The surface covered by this nanobody lay on a DUF4304 domain-containing protein from Actinomycetes, where several strands met an arginine-rich loop. Nothing was tested at the bench: every structure and every effect on binding came from computation.

Target sequence: MTRRAPWRAPAWFARPAPRILFLRRLADCGIQIREVRVPFRRYRGGFAFAIRLDVADLPVQTITIVFSLACPESPHVYTDGPSDSPHRYSDGALCMWYPADPGERRWNRSDGAPALLGHIVAHLLREEWWRRTGEWPGCEVIHA

Starting nanobody, numbered sequentially rather than by an antibody scheme: EVQLVESGGGLVQAGGSLRLSCVASGIVLMFSEMAWYRQPPGNERDWVATIDDDELTYADSVKGRFTVSRDNAKNTLYLQMNSLEPEDTATYYCWDDEDKIWGQGTLVTVSS

Predicted complex (target, then binder):
Amino acid sequence: MTRRAPWRAPAWFARPAPRILFLRRLADCGIQIREVRVPFRRYRGGFAFAIRLDVADLPVQTITIVFSLACPESPHVYTDGPSDSPHRYSDGALCMWYPADPGERRWNRSDGAPALLGHIVAHLLREEWWRRTGEWPGCEVIHA
Amino acid sequence: EVQLVESGGGLVQAGGSLRLSCVASGIVLMFSEMAWYRQPPGNERDWVATIDDDELTYADSVKGRFTVSRDNAKNTLYLQMNSLEPEDTATYYCWDDEDKIWGQGTLVTVSS
Repeated sequence: MTRRAPWRAPAWFARPAPRILFLRRLADCGIQIREVRVPFRRYRGGFAFAIRLDVADLPVQTITIVFSLACPESPHVYTDGPSDSPHRYSDGALCMWYPADPGERRWNRSDGAPALLGHIVAHLLREEWWRRTGEWPGCEVIHA
Repeated sequence: EVQLVESGGGLVQAGGSLRLSCVASGIVLMFSEMAWYRQPPGNERDWVATIDDDELTYADSVKGRFTVSRDNAKNTLYLQMNSLEPEDTATYYCWDDEDKIWGQGTLVTVSS
């Protein structure tokens, strides 16, 4: 037996085949993709790519998706589109779910790449509605 | 396509301050090495400052007077210019090193 059981399993994206398959699933949805530089200090050893989002009722924008070694199963998602939003982290990442939410409300890697795209589009549509109306669709209403 | 749009240039008296902005589209700028350059009238473009991740570097001629910062939520790069001198008169450009893209430039004129 090994002297110790390592708890540090390699991230799913450490090998090329899972990365390629993940991106291929997005390309099958008609999405233009390019790999982008992973900033050395912030997302060391991570996996990042950009997609061009051109869907009805949204401004055309570039979405950058980052998987980090610290959170290999839960990506950070950024946009160059409109920044005014009640549901963004301080660094601009989309706040699409809370970490404490049940797994079915969050994206999990087993849900696949098209499901992640769905979460991203839904969040951006909610933001656009909020910019037009001042109201957040769904369960956002806060009683504080 | 990647675009960079600079703004904030203008006429300022020596000793004054200006803040330049560079708004990016087509990329999320925090994932690129970004820089400021300037081109004095009739001269070549000179490097001013670079930001890569959170590492900042400056040309000796501007050290202590200019500060680069980034607002990731607004996808915007800034150049704060203090203690301006007539020699700082130039068109200032934002540069995306990853995509090799220049902005259109914003003119800064420092009068004595």

In the starting model, the binder's CDR1 residues Val28, Met30 and Phe31 lay against the target around its Tyr78. The binder's Asp52 and Glu98 formed salt bridges with target Arg37, and its Asp99 formed one with target Arg34. Each mutant was made from the best design so far and compared with it.

Glu98→Ile was evaluated first, and the prediction was strongly unfavorable. This CDR3 glutamate had paired with target Arg37, and the mutant could not be placed reliably on the target. Isoleucine cannot balance a positive charge, so losing the salt bridge was the likely cause.

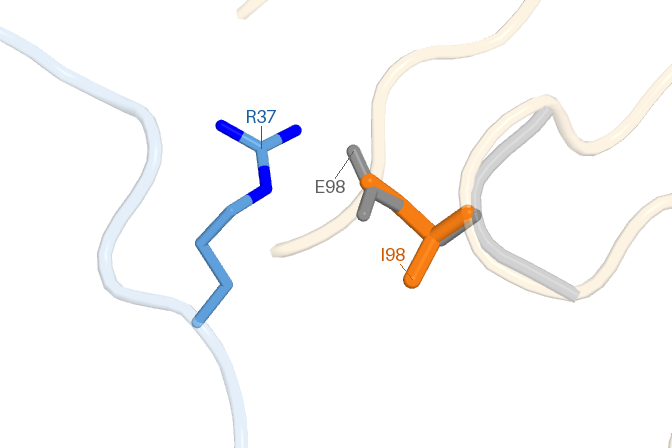
Glu98→Ile near target Arg37, with the old side chain gray, the new one orange and the target blue. In every panel, a dashed line is a polar contact in that particular model; only those that persist from model to model count as bonds in the text.

With Gly26→Ile/Asp52→Gln, predicted binding deteriorated sharply. The backbone of Gly26 in CDR1 had hydrogen-bonded to target Thr62 and Asp80, while Asp52 in CDR2 had paired with target Arg37. No convincing complex emerged, and added bulk at one site could not be separated from lost charge at the other.

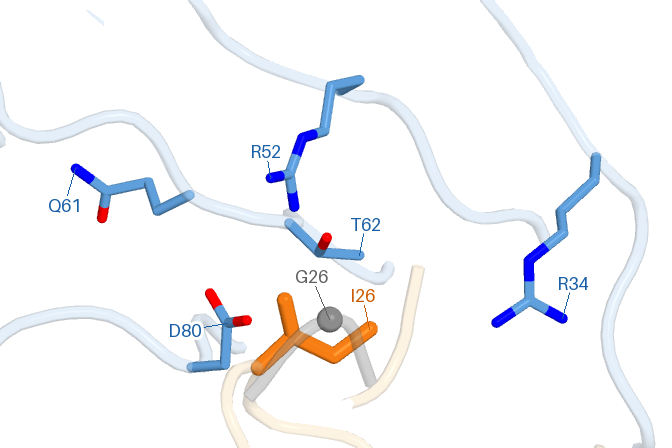
Gly26→Ile, overlaid on the earlier pose, near target Thr62 and Asp80.

The Glu33→Tyr mutant looked like a long step backward in the model. Glu33 in CDR1 had only grazed target Arg37, so its contacts hardly explained why the binding mode became uncertain. Its negative charge may have helped from a distance.

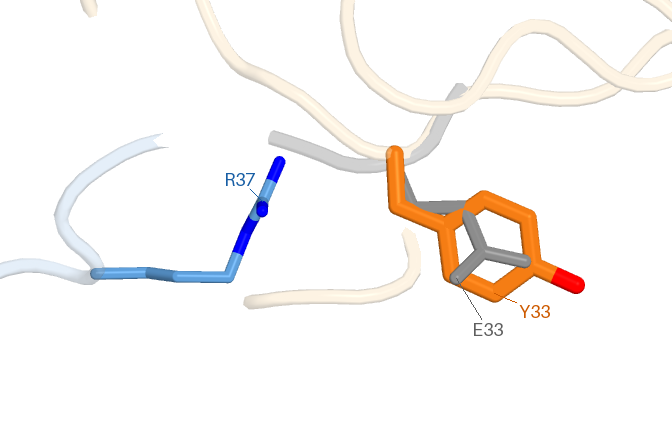
Glu33→Tyr, overlaid on the earlier pose, near target Arg37.

Phe31→Asn gave a large loss in predicted affinity. Phe31 had nestled against target Pro39, Tyr43, Thr64, Val66 and Tyr78, with its backbone hydrogen-bonded to target Arg37. The mutant found no dependable position, probably because a small amide could not cover this largely nonpolar patch.

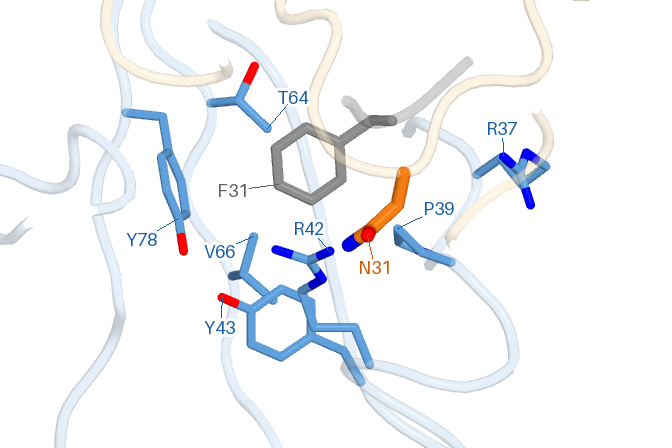
Phe31→Asn, overlaid on the earlier pose, among target Pro39, Tyr43, Val66 and Tyr78.

With Asp54→Gln, the modelled hold on the target loosened greatly. This CDR2 aspartate had made no consistent contact, yet the mutant's placement became doubtful. Weaker attraction to the nearby target Arg41 and Arg42 was one possible reason.

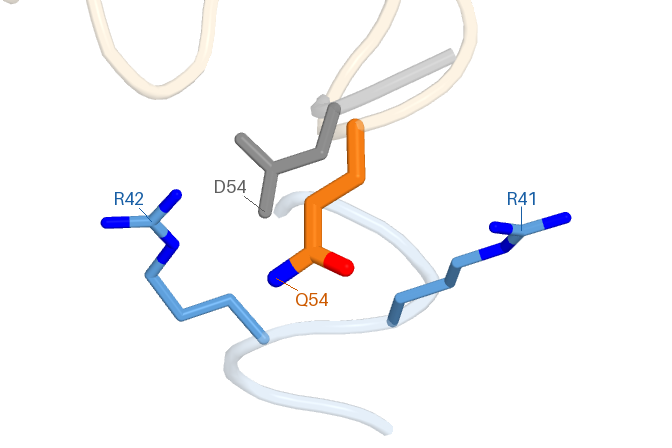
Asp54→Gln, overlaid on the earlier pose, near target Arg41 and Arg42.

Phe31→Glu appeared to compromise predicted binding severely, and left no trustworthy pose. Although the target was rich in arginine, the phenyl ring had rested on uncharged residues, where burying a carboxylate would presumably be costly.

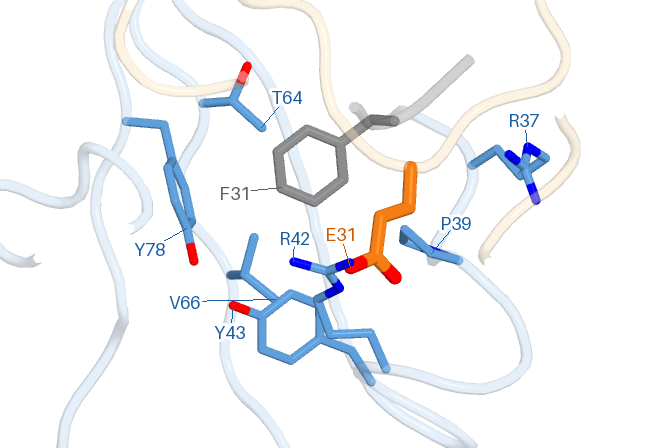
Phe31→Glu, overlaid on the earlier pose, among target Arg37, Pro39, Val66 and Tyr78.

For Phe31→Trp, the computed verdict was strongly unfavorable. Tryptophan kept an aromatic ring but enlarged it, and again no clear binding mode emerged. Together with asparagine and glutamate, it suggested that this site selected for size and shape as well as nonpolar character. The starting design remained the best so far.

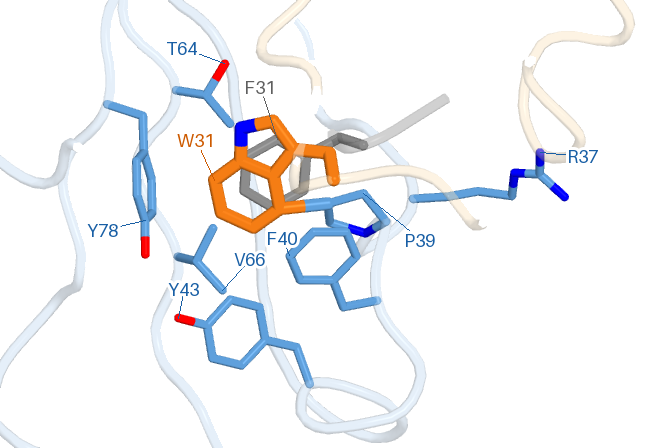
Phe31→Trp among target Phe40, Tyr43, Val66 and Tyr78.

With Ser32→Asn, predicted binding improved, and the replacement was carried forward. Both serine and asparagine merely brushed target Arg37 from CDR1, but the binder's Glu55 gained a salt bridge with target Arg41. The benefit may therefore have been indirect, through a small adjustment of the loops.

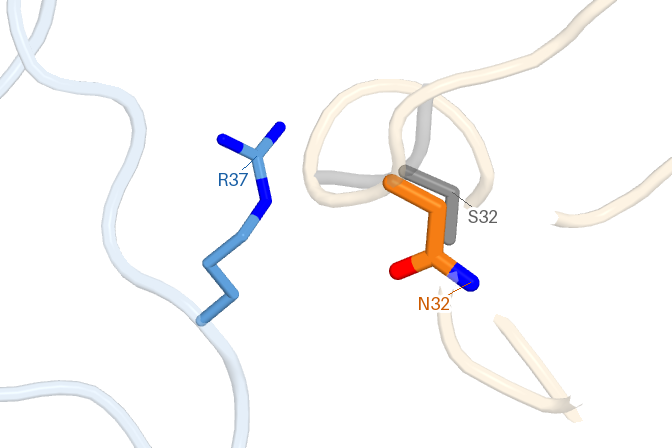
Ser32→Asn beside target Arg37.

The Asp53→Trp mutant looked like a major setback in the calculations. Asp53 in CDR2 had touched target Pro39, hydrogen-bonded to the backbone of target Arg41 and Arg42, and formed a salt bridge with the latter. The mutant could not be positioned with confidence, perhaps because an indole was too large so close to the target loop.

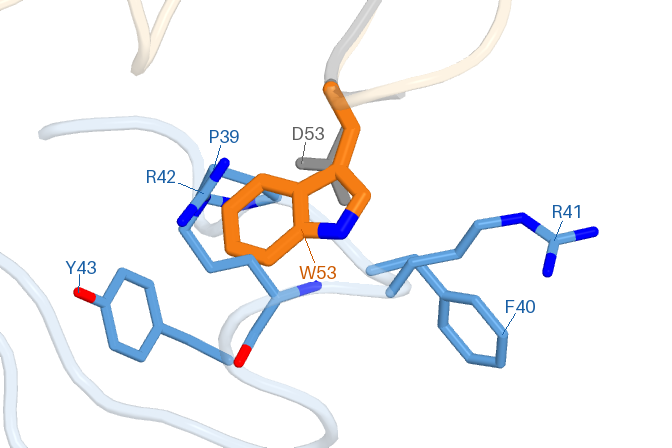
Asp53→Trp, overlaid on the earlier pose, beside target Pro39, Arg41 and Arg42.

Asn32→Arg brought a loss in predicted affinity. In place of a light touch on target Arg37, it put a positive charge near target Arg34, where repulsion was likely. The binder's Val28 traded target Tyr78 for Asp80, and its Ala73 gained a backbone hydrogen bond to target Ser83. However, binder Phe31 and Asp53 lost their hydrogen bonds to target Arg37 and Arg42, respectively.

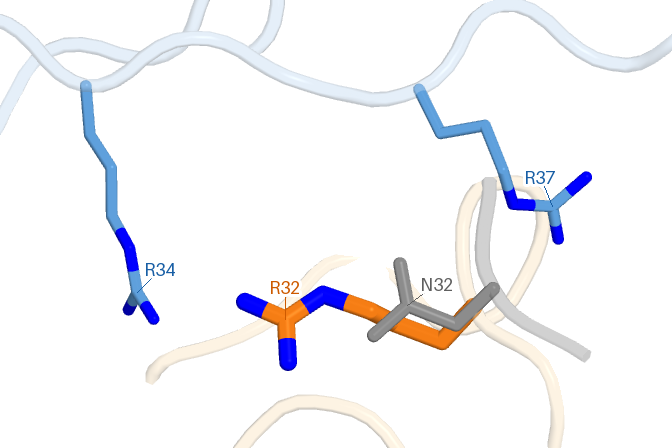
Asn32→Arg near target Arg34 and Arg37.

With Asn32→Gly/Asp53→Asn, the computed grip on the target slackened markedly, and no reliable pose remained. Glycine removed the side chain near target Arg37, while asparagine removed the charge that had paired with target Arg42. Neither replacement could be blamed alone.

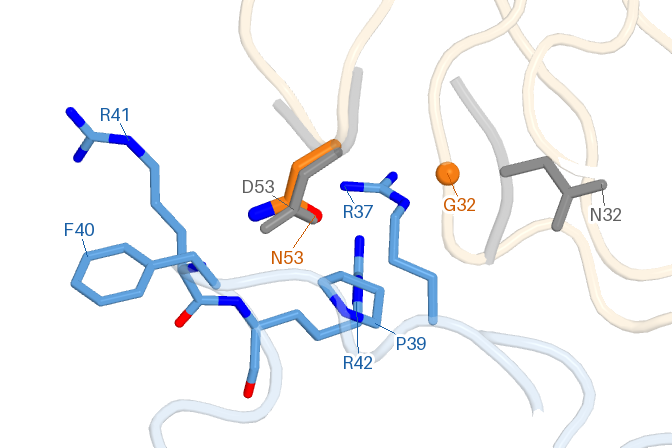
Asn32→Gly/Asp53→Asn, overlaid on the earlier pose, near target Arg37, Arg41 and Arg42.

Glu55→Asp/Asp97→Lys appeared to boost predicted binding, and both replacements were kept. The shorter acid at CDR2 position 55 gave up its salt bridge and only skimmed target Arg41, and neither residue at CDR3 position 97 made a lasting contact. The binder's Asp53 and Asp54 also lost salt bridges to target Arg42, and Asp53 lost its hydrogen bond to that residue's backbone. These contacts did not explain the gain, nor show which replacement supplied it.

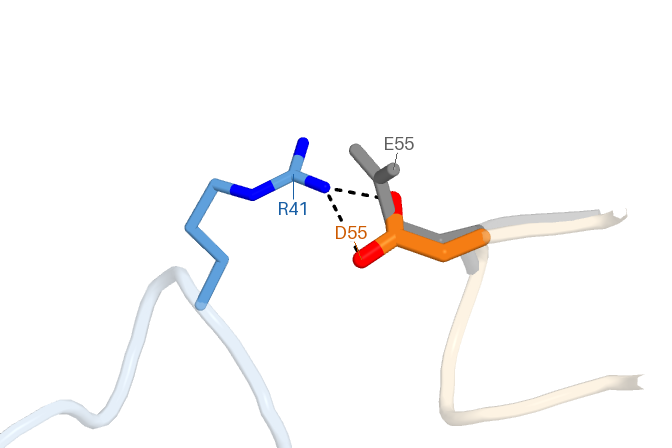
Glu55→Asp beside target Arg41.

When Gly26→Leu was evaluated, the prediction was heavily unfavorable, with no credible placement. The glycine backbone had bonded to target Thr62 and Asp80. As in the earlier double mutant with isoleucine, a bulky side chain may have blocked this close approach or disfavored a backbone conformation open to glycine.

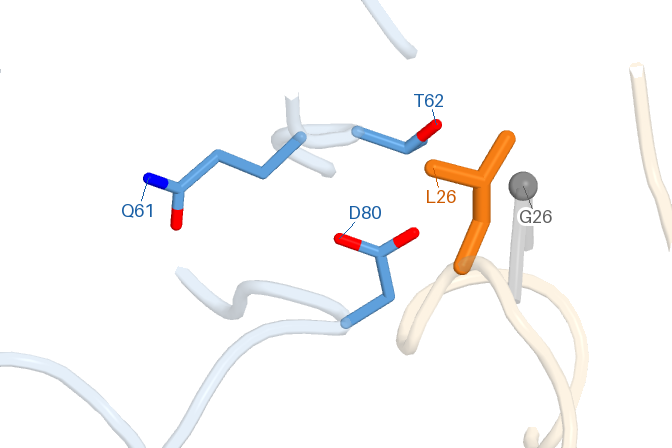
Gly26→Leu, overlaid on the earlier pose, near target Gln61, Thr62 and Asp80.

With Asp53→Gly, modelled binding improved, giving a new best design so far. The aspartate had rested on target Pro39 and Phe40 and bonded to the backbone of target Arg41, whereas glycine scarcely touched the loop. The binder's Asp54 took over that hydrogen bond and settled against target Phe40 and Arg41, although its Phe31 lost the backbone bond to target Arg37 and its Glu98 no longer lay snugly against that arginine. Removing a side chain apparently let a neighbor fit better.

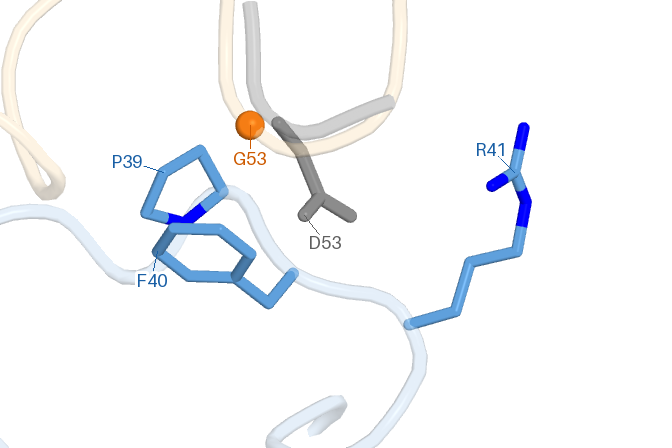
Asp53→Gly beside target Pro39, Phe40 and Arg41.

The Asp52→Trp mutant looked like a step backward in predicted binding. Tryptophan lay against target Arg37 and Pro39 but could not keep the salt bridge to that arginine. The charge pair was apparently worth more than the added packing.

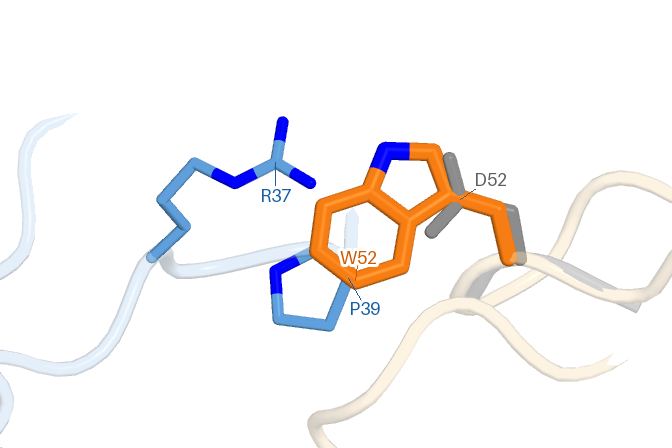
Asp52→Trp against target Arg37 and Pro39.

Asp54→Leu produced a steep loss in computed affinity, and no well-defined complex. Asp54 had by then packed against target Phe40 and Arg41, engaging the arginine through both a salt bridge and a hydrogen bond to its backbone. Leucine could offer only packing. Like glutamine before it, it pointed to a need for negative charge here.

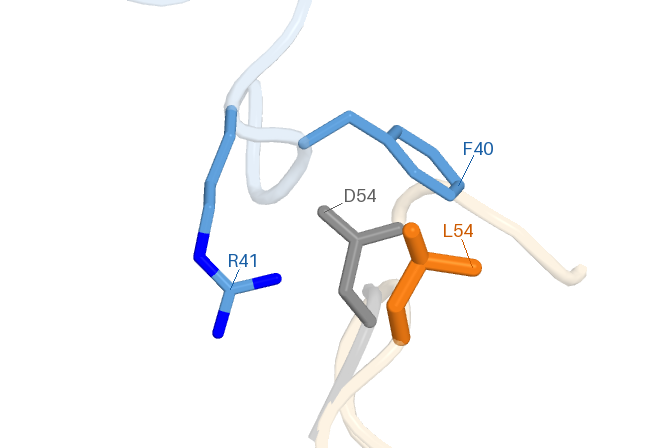
Asp54→Leu, overlaid on the earlier pose, beside target Phe40 and Arg41.

The best design overall carried Ser32→Asn/Asp53→Gly/Glu55→Asp/Asp97→Lys. It was predicted to bind far better than the starting nanobody, and its interface was modelled with confidence.

Final sequence: EVQLVESGGGLVQAGGSLRLSCVASGIVLMFNEMAWYRQPPGNERDWVATIDGDDLTYADSVKGRFTVSRDNAKNTLYLQMNSLEPEDTATYYCWDKEDKIWGQGTLVTVSS

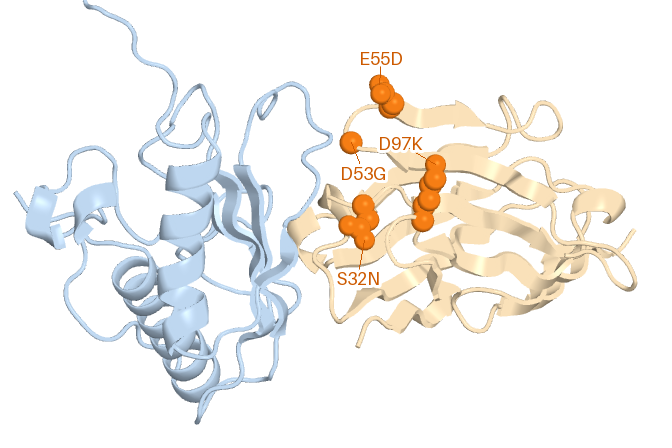
The final complex, with the target pale blue, the binder pale orange and side chains that differ from the start as orange spheres.

For this target, the predictions favored a nonpolar core flanked by acids. The binder's Phe31 covered target Val36, Phe40, Thr64, Val66 and Tyr78, and was preferred to polar, charged and larger alternatives. Its Val28 and Met30, never varied, shared target Tyr78, while its Gly26 left the backbone free to reach target Thr62 and Asp80. Binder Asp52 and Glu98 paired with target Arg37, and binder Asp54 and Asp55 with target Arg41 in the final model. Asparagine suited binder position 32, and glycine suited position 53 once its neighbor Asp55 was in place, though that dependence was not tested. The predictions argued against bulk at binder positions 26 and 53, a positive charge near target Arg34, and uncharged replacements for binder Glu33, Asp52, Asp54 or Glu98.